Nanobody design against a Hyphomonas toxin

The target was a toxin from Hyphomonas, possibly a single domain of it.

Target sequence: MNIDFSREAEADIAAINRNGIRLFGVQQAQKYATEMAEAFRFIAEYPLASPVRNELDRPVRVRLFGSHVILYEIREEVALILRIRHGHEDWSAD

Starting nanobody, numbered sequentially along the chain: DVQLQASGGGSVQAGGSLRLSCVASQNVYLFVIVGWYRQVPGSQRERVALIIANLIINAGSVEGRFTISRDNAKNSIYLQMNNLKPEDSAVYYCRAINDGEYWGQGTQVTVSS

Computed backbone of the complex, before any changes:
Amino acid sequence: MNIDFSREAEADIAAINRNGIRLFGVQQAQKYATEMAEAFRFIAEYPLASPVRNELDRPVRVRLFGSHVILYEIREEVALILRIRHGHEDWSAD
Amino acid sequence: DVQLQASGGGSVQAGGSLRLSCVASQNVYLFVIVGWYRQVPGSQRERVALIIANLIINAGSVEGRFTISRDNAKNSIYLQMNNLKPEDSAVYYCRAINDGEYWGQGTQVTVSS
Repeated sequence: MNIDFSREAEADIAAINRNGIRLFGVQQAQKYATEMAEAFRFIAEYPLASPVRNELDRPVRVRLFGSHVILYEIREEVALILRIRHGHEDWSAD
Repeated sequence: DVQLQASGGGSVQAGGSLRLSCVASQNVYLFVIVGWYRQVPGSQRERVALIIANLIINAGSVEGRFTISRDNAKNSIYLQMNNLKPEDSAVYYCRAINDGEYWGQGTQVTVSS
């Protein structure tokens, strides 16, 4: 399945990488970015494998990697990455 | 502190090819996101292709026609554009992200029927 990113998801990736460089250095941030890209590949290959989170009042699928949560949905045979949030954030209270 | 220099634009007939280049002042593998975007007057800048770490993503409208790449030895990011169409006419911008977000100055691509 093809994968796409919202503008908000691109900004989330950029912020995660910038903060990772600042806190842990370039090498650790690059390793984390590679793990994140592997999670995106998994979503593209197995878009239905991740659970739907019903407490969000919409059919948003959730994939964990590291300390972050990838929120995505399937639209017209595209896996659309909506947000990438830190695991402690209360994104379920929309 | 990071400089991106875009080049390779020009005029070409439909069906033709162009290769855009973007030379960075730092090694390009150090950026978590590198990409090409395009903008026509009166519209928002739209994503054409990205590399996120080692993942390549193309816009559906250019799938199979455009190929993004990077060359660490030359500190360069490329966009190979094949089978160009008039709707591909735009200013193309390279983008790179590591500790900050950086944009090239743009290069014009014009495709005539």

All structures and binding effects here were predicted by computation, and none was measured in an experiment.

1. The nanobody mutations V32Q and I33K, both in CDR1, made the variant far less likely to bind, by the model. In the starting design, which served as the baseline, V32 rested against target N17 and A33, and I33 against target I13. The variant could not be placed on the target with confidence, so its contacts were unknown. Burying a polar amide and a charged amine against a largely nonpolar surface is costly and may explain the loss, though the two effects could not be separated. The baseline was kept.

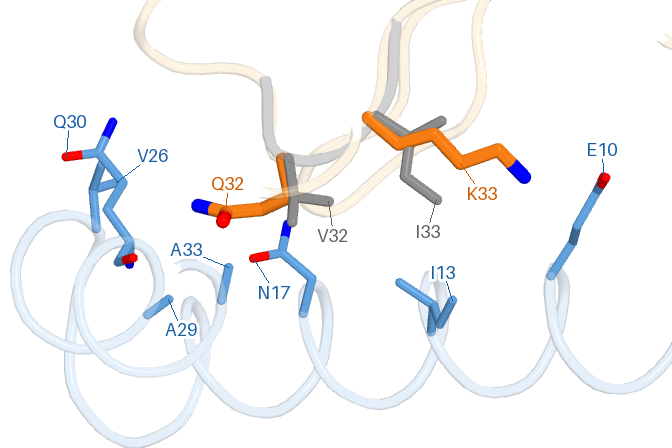
V32Q and I33K near target I13, N17 and A33, with the variant laid onto the earlier design's pose, old side chains in gray, new ones in orange and target residues in blue. The close-ups each come from a single predicted structure, whose polar contacts are dashed; only those that persist from model to model count as bonds in the text.

2. With Y29N in CDR1 and N54Y in CDR2, predicted affinity fell. Position 29 kept its backbone hydrogen bond to target Q30, a bond that needs no particular side chain. N54 had bonded to target R41 through both backbone and side chain, whereas the tyrosine lay against target T34 and E38 and bonded to E38. Binder L55 also lost touch with R41. The weakened hold on this arginine was a plausible cause, and neither mutation was kept.

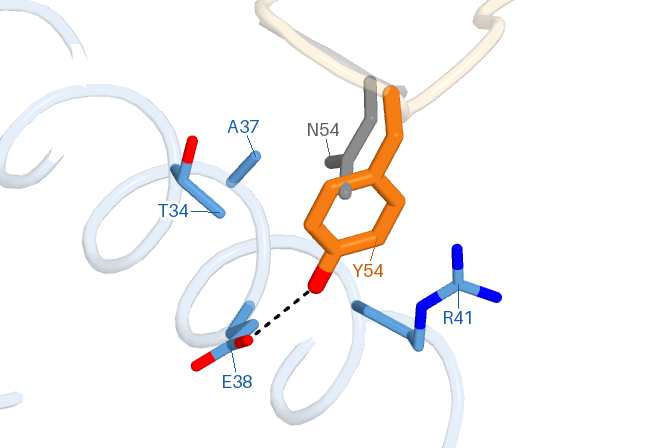
N54Y beside target T34, A37, E38 and R41.

3. The CDR2 pair N54L and I57L came out behind in the prediction. Leucine has no polar side-chain group, and L54 gave up the bonds to target R41 to sit against A33 and T34. L57 kept the isoleucine's contact with F5 on the target's strand and also reached I3. Elsewhere, binder Y29 and Y37 lost hydrogen bonds to target Q30 and E10. The added nonpolar contact apparently did not make up for the lost polar ones, and the baseline stood.

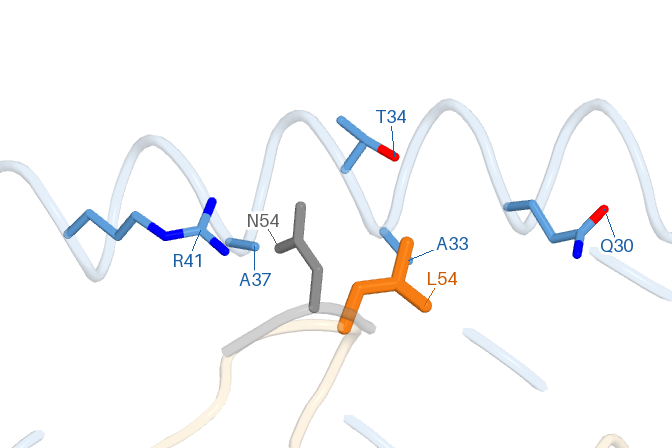
N54L among target Q30, A33, T34, A37 and R41.

4. A variant carrying I33N in CDR1 and A53W in CDR2 was expected to be a weaker binder. I33 had lain against target I13, but the asparagine only grazed E10. The tryptophan extended the alanine's contact with target A33 to I13, M36 and F40, while neighboring N54 lost its backbone bond to R41. Either the polar residue at 33 or a loop shifted by the large ring could have been responsible. Covering more surface had not sufficed, and the pair was dropped.

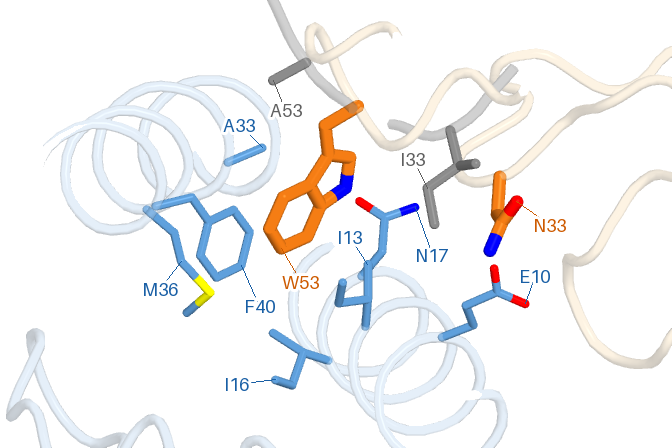
A53W and I33N with target E10, I13, A33, M36 and F40.

5. Together, L30N in CDR1 and N54D in CDR2 were predicted to be harmless. Position 30 only brushed target V26 and Q30, whether as leucine or asparagine. D54 replaced the hydrogen bonds to target R41 with a salt bridge, although binder L55 no longer lay against that residue. Aspartate is close to asparagine in size and complements arginine in charge, which probably preserved the anchor. With no gain, the baseline remained.

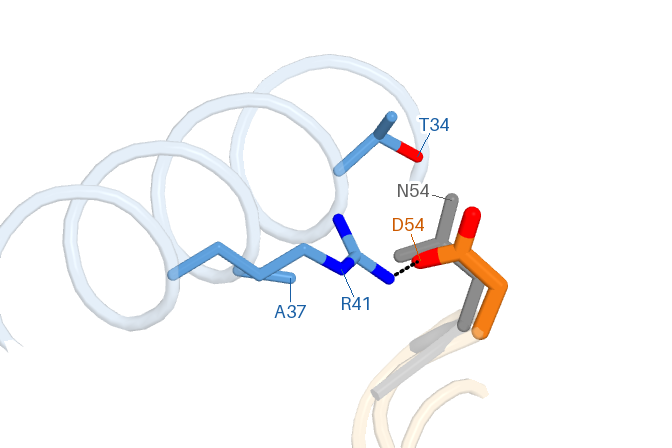
N54D next to target T34, A37 and R41.

6. Combining L50N and N54Y in CDR2 left predicted affinity about level. L50 had made only a glancing contact with target E10, and N50 had no lasting partner. This time Y54 lay along target Q30, A33 and T34 and kept the backbone bond to R41. That difference from variant 2 suggested that holding R41 mattered more than the identity of residue 54. Binder Y37 and R47 lost their polar links to target E10 without a net penalty. The baseline was unchanged.

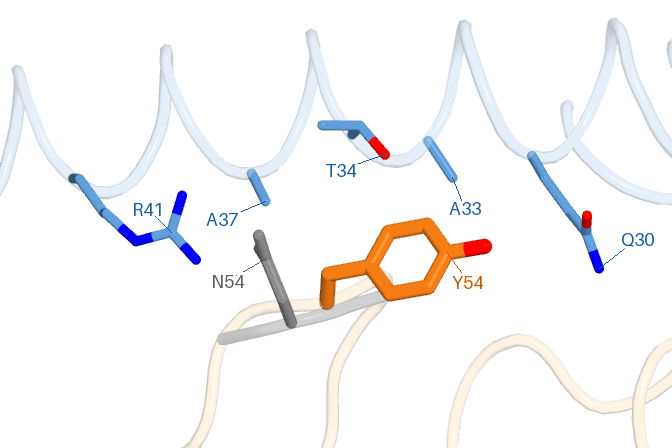
N54Y with target Q30, A33, T34, A37 and R41.

7. The variant with Y29S in CDR1 and L55F in CDR2 came out roughly even in the prediction. S29 made no steady contact, so the backbone bond to target Q30 appeared dispensable. F55 kept the leucine's contacts with target F40 and R41 and added I3, suggesting room for a larger hydrophobic group. Binder N54 lost its side-chain bond to R41 but retained the backbone one. Neither mutation was adopted.

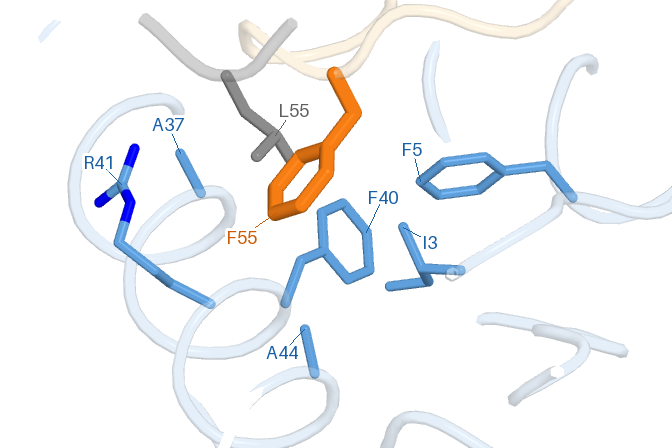
L55F among target I3, F5, F40 and R41.

8. Predicted affinity rose with I57T in CDR2 and I97L in CDR3. The threonine traded contact with target F5 for a hydrogen bond to the backbone of I3, the kind of partner an exposed strand offers a hydroxyl. L97 kept the isoleucine's contact with target A14 and also reached E10, perhaps because leucine branches farther from the backbone. Binder V32, I33 and L55 gained contacts with target A14, E10 and F5, respectively, while Y29 and Y37 lost their hydrogen bonds. Neither mutation could be credited alone, and both entered the new baseline.

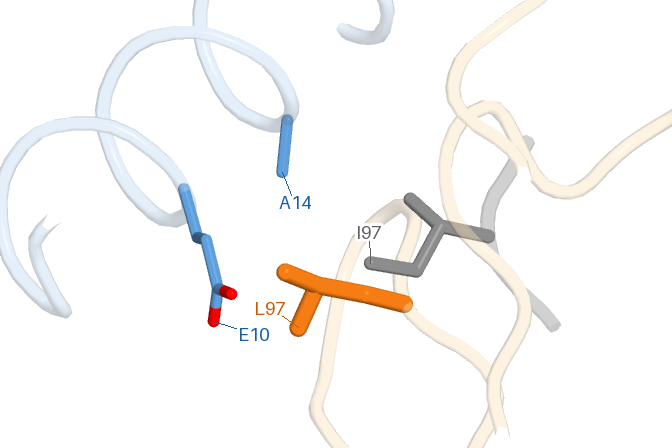
I97L against target E10 and A14.

9. Shortening the CDR2 side chains with I52V and T57S was predicted to be neutral. V52 still touched target F5 and I13, and S57 still bonded to the backbone of target I3. Each mutation removed a carbon while preserving the chemistry in use, which likely explained the tolerance. The baseline stayed at variant 8.

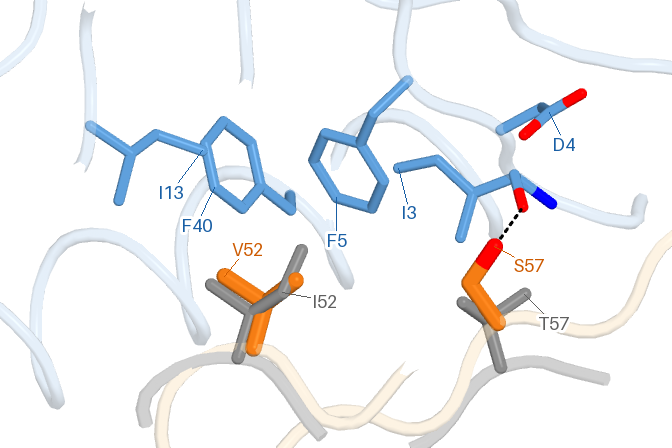
I52V and T57S near target I3, F5 and I13.

10. With L30H in CDR1 and N54Y in CDR2, the design was expected to be a much weaker binder. L30 had grazed target N17 and V26, while the histidine bonded to Q30. As in variant 2, Y54 turned to target T34 and E38 and lost R41. Binder V32, L55 and L97 also lost the contacts gained in variant 8. Across its appearances, N54Y had been tolerated only when the R41 bond survived, although the histidine may have shared the blame here. Both mutations were discarded.

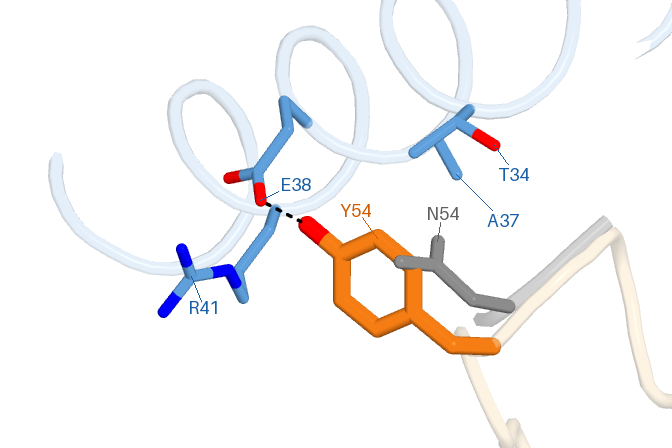
N54Y near target T34, A37, E38 and R41.

11. The aromatic substitutions I33W in CDR1 and I52F in CDR2 made the design about as likely to bind as the baseline, by the model. W33 kept target E10 and I13 and added F5. F52 kept target I13 but left F5 for A33, M36, A37 and F40. Meanwhile, binder V32 lost target I13 and A14, and L55 lost F5. The rings seemed to redistribute contact at their neighbors' expense, and they were not kept.

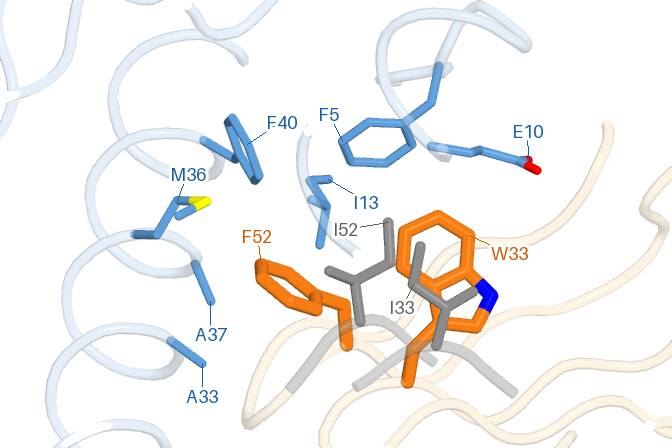
I52F and I33W against target F5, E10, I13, M36 and F40.

12. The CDR2 mutations L50F and L55I were predicted to be harmful as a pair. F50 reached target F5, where the leucine had only skimmed E10. L55 had touched target F5, F40 and R41, but the isoleucine retained only R41, and binder T57 lost its bond to target I3. Since phenylalanine at 55 had kept F40 and was tolerated, the isoleucine's branching near the backbone may have suited this spot poorly. The baseline held.

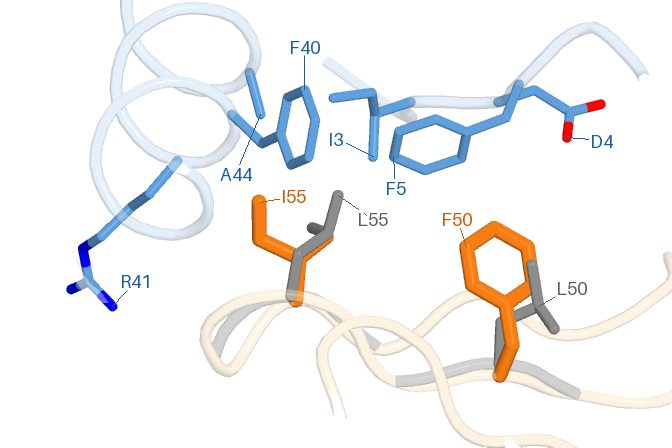
L55I and L50F near target F5, F40 and R41, with the old binder laid onto the new pose.

13. A variant with T57I in CDR2 and N98D in CDR3 came out ahead in the prediction. The restored isoleucine exchanged the hydrogen bond for nonpolar contact with target I3 and F5. D98 kept the asparagine's backbone bond to target R18 and placed a negative charge near that arginine. Binder L30 gained a backbone bond to target N17. Position 57 had now changed in both directions in improved variants, hinting that the accompanying CDR3 mutations mattered more, though neither was tested alone. This variant became the baseline.

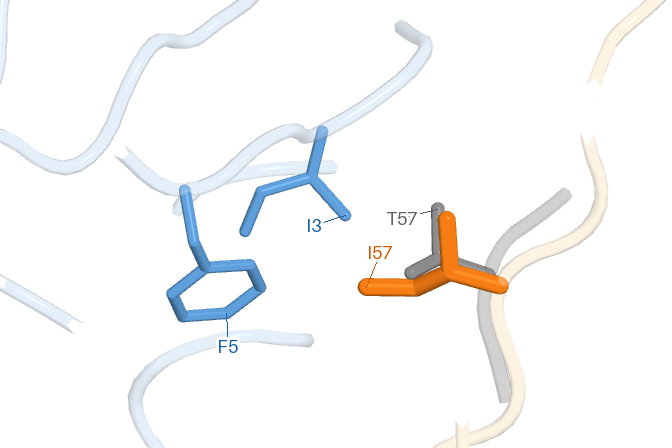
T57I beside target I3 and F5.

14. When D98N and D99S were introduced in CDR3, predicted affinity dropped. N98 lost the backbone bond to target R18 and only brushed it and A14, while S99 still lay against R18 as the aspartate had. Binder L30 lost its bond to target N17, and L55 its contact with F5. Removing both negative charges beside an arginine probably loosened the loop, so the aspartates were retained.

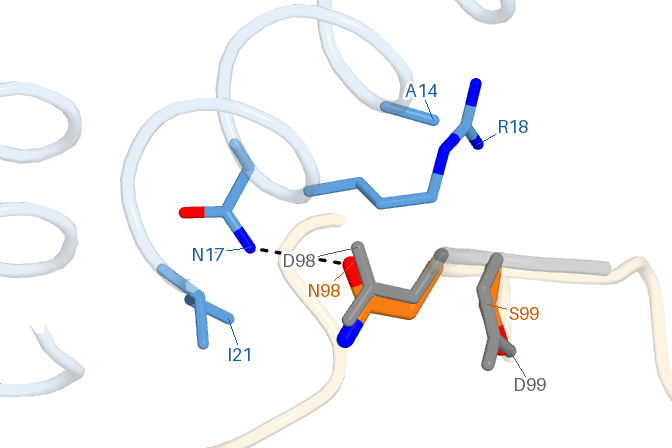
D98N and D99S near target A14, N17, R18 and I21.

15. L30T in CDR1 with R95N in CDR3 made binding less likely, by the model. T30 touched target V26 but lacked the leucine's backbone bond to N17. R95 had formed a salt bridge with target E10, and the short, neutral asparagine found no stable partner. Losing the charge pair was a reasonable explanation, though the change at 30 could also have contributed. The baseline was kept.

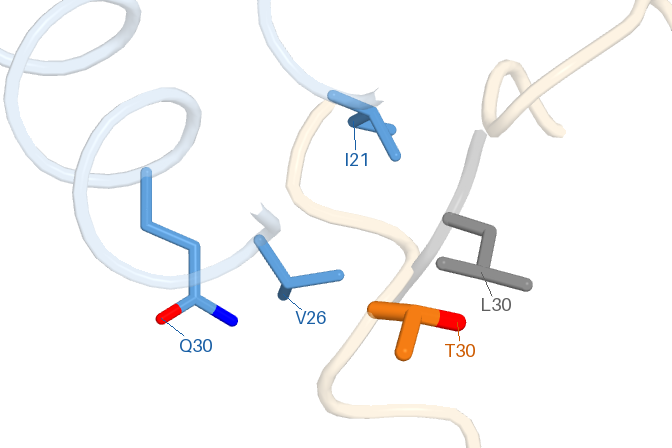
L30T near target I21, V26 and Q30.

16. The CDR1 pair V28I and I33V was predicted to be helpful. Position 28 had no steady target contact before or after. V33 kept target I13 but no longer touched E10, while binder L30 gained target I21 and I57 lost I3. These contacts did not clearly explain the improvement, and a subtle adjustment of the loop was only a possibility. Both mutations were carried forward.

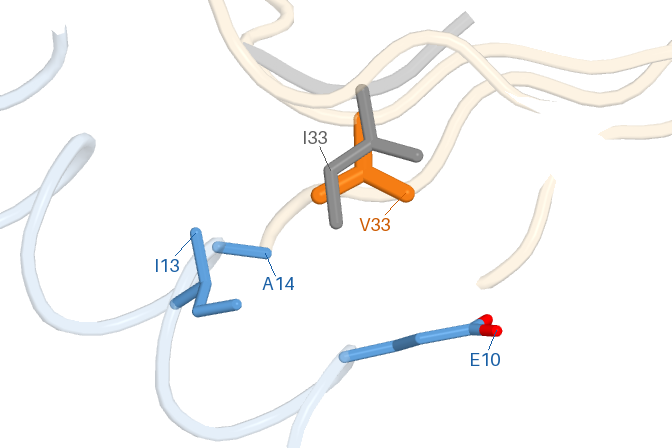
I33V beside target E10, I13 and A14.

Variant 16 was the best design overall. It differed from the start by V28I, I33V, I97L and N98D, had a confidently modelled interface, and was expected to be a much stronger binder.

Final nanobody: DVQLQASGGGSVQAGGSLRLSCVASQNIYLFVVVGWYRQVPGSQRERVALIIANLIINAGSVEGRFTISRDNAKNSIYLQMNNLKPEDSAVYYCRALDDGEYWGQGTQVTVSS

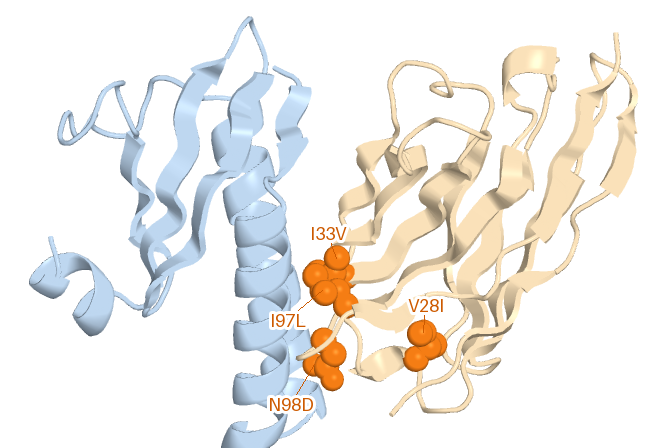
The whole final complex, with the target in pale blue, the binder in pale orange and side chains that differ from the start as orange spheres.

For this target, the predictions favored a hydrophobic center bordered by matched polar groups. In the center, binder V32 and V33 covered target I13, I52 covered F5 and I13, and L55 covered F5, F40 and R41. Binder A53 met target A33, L97 met E10 and A14, and L30 met I21 and V26 while bonding to N17. Moderate aliphatic side chains were sufficient in these places, and position 57 accepted either isoleucine against target F5 or a small hydroxyl residue bonded to the strand.

Around that center, the predictions favored basic residues at binder positions 47 and 95, where R47 paired with target D4 and E10 and R95 with E10. They favored acidic residues at 98 and 99, both of which formed salt bridges with target R18 in the final model. At 54, asparagine or aspartate maintained the link to target R41.

The changes to avoid, inferred from paired mutations, were polar or charged residues at binder positions 32 and 33, isoleucine at 55, removal of the charges at 95 or at 98 and 99, and any substitution that pulled position 54 away from target R41. Larger aromatic residues were sometimes tolerated, but no variant that added one came out ahead in the prediction.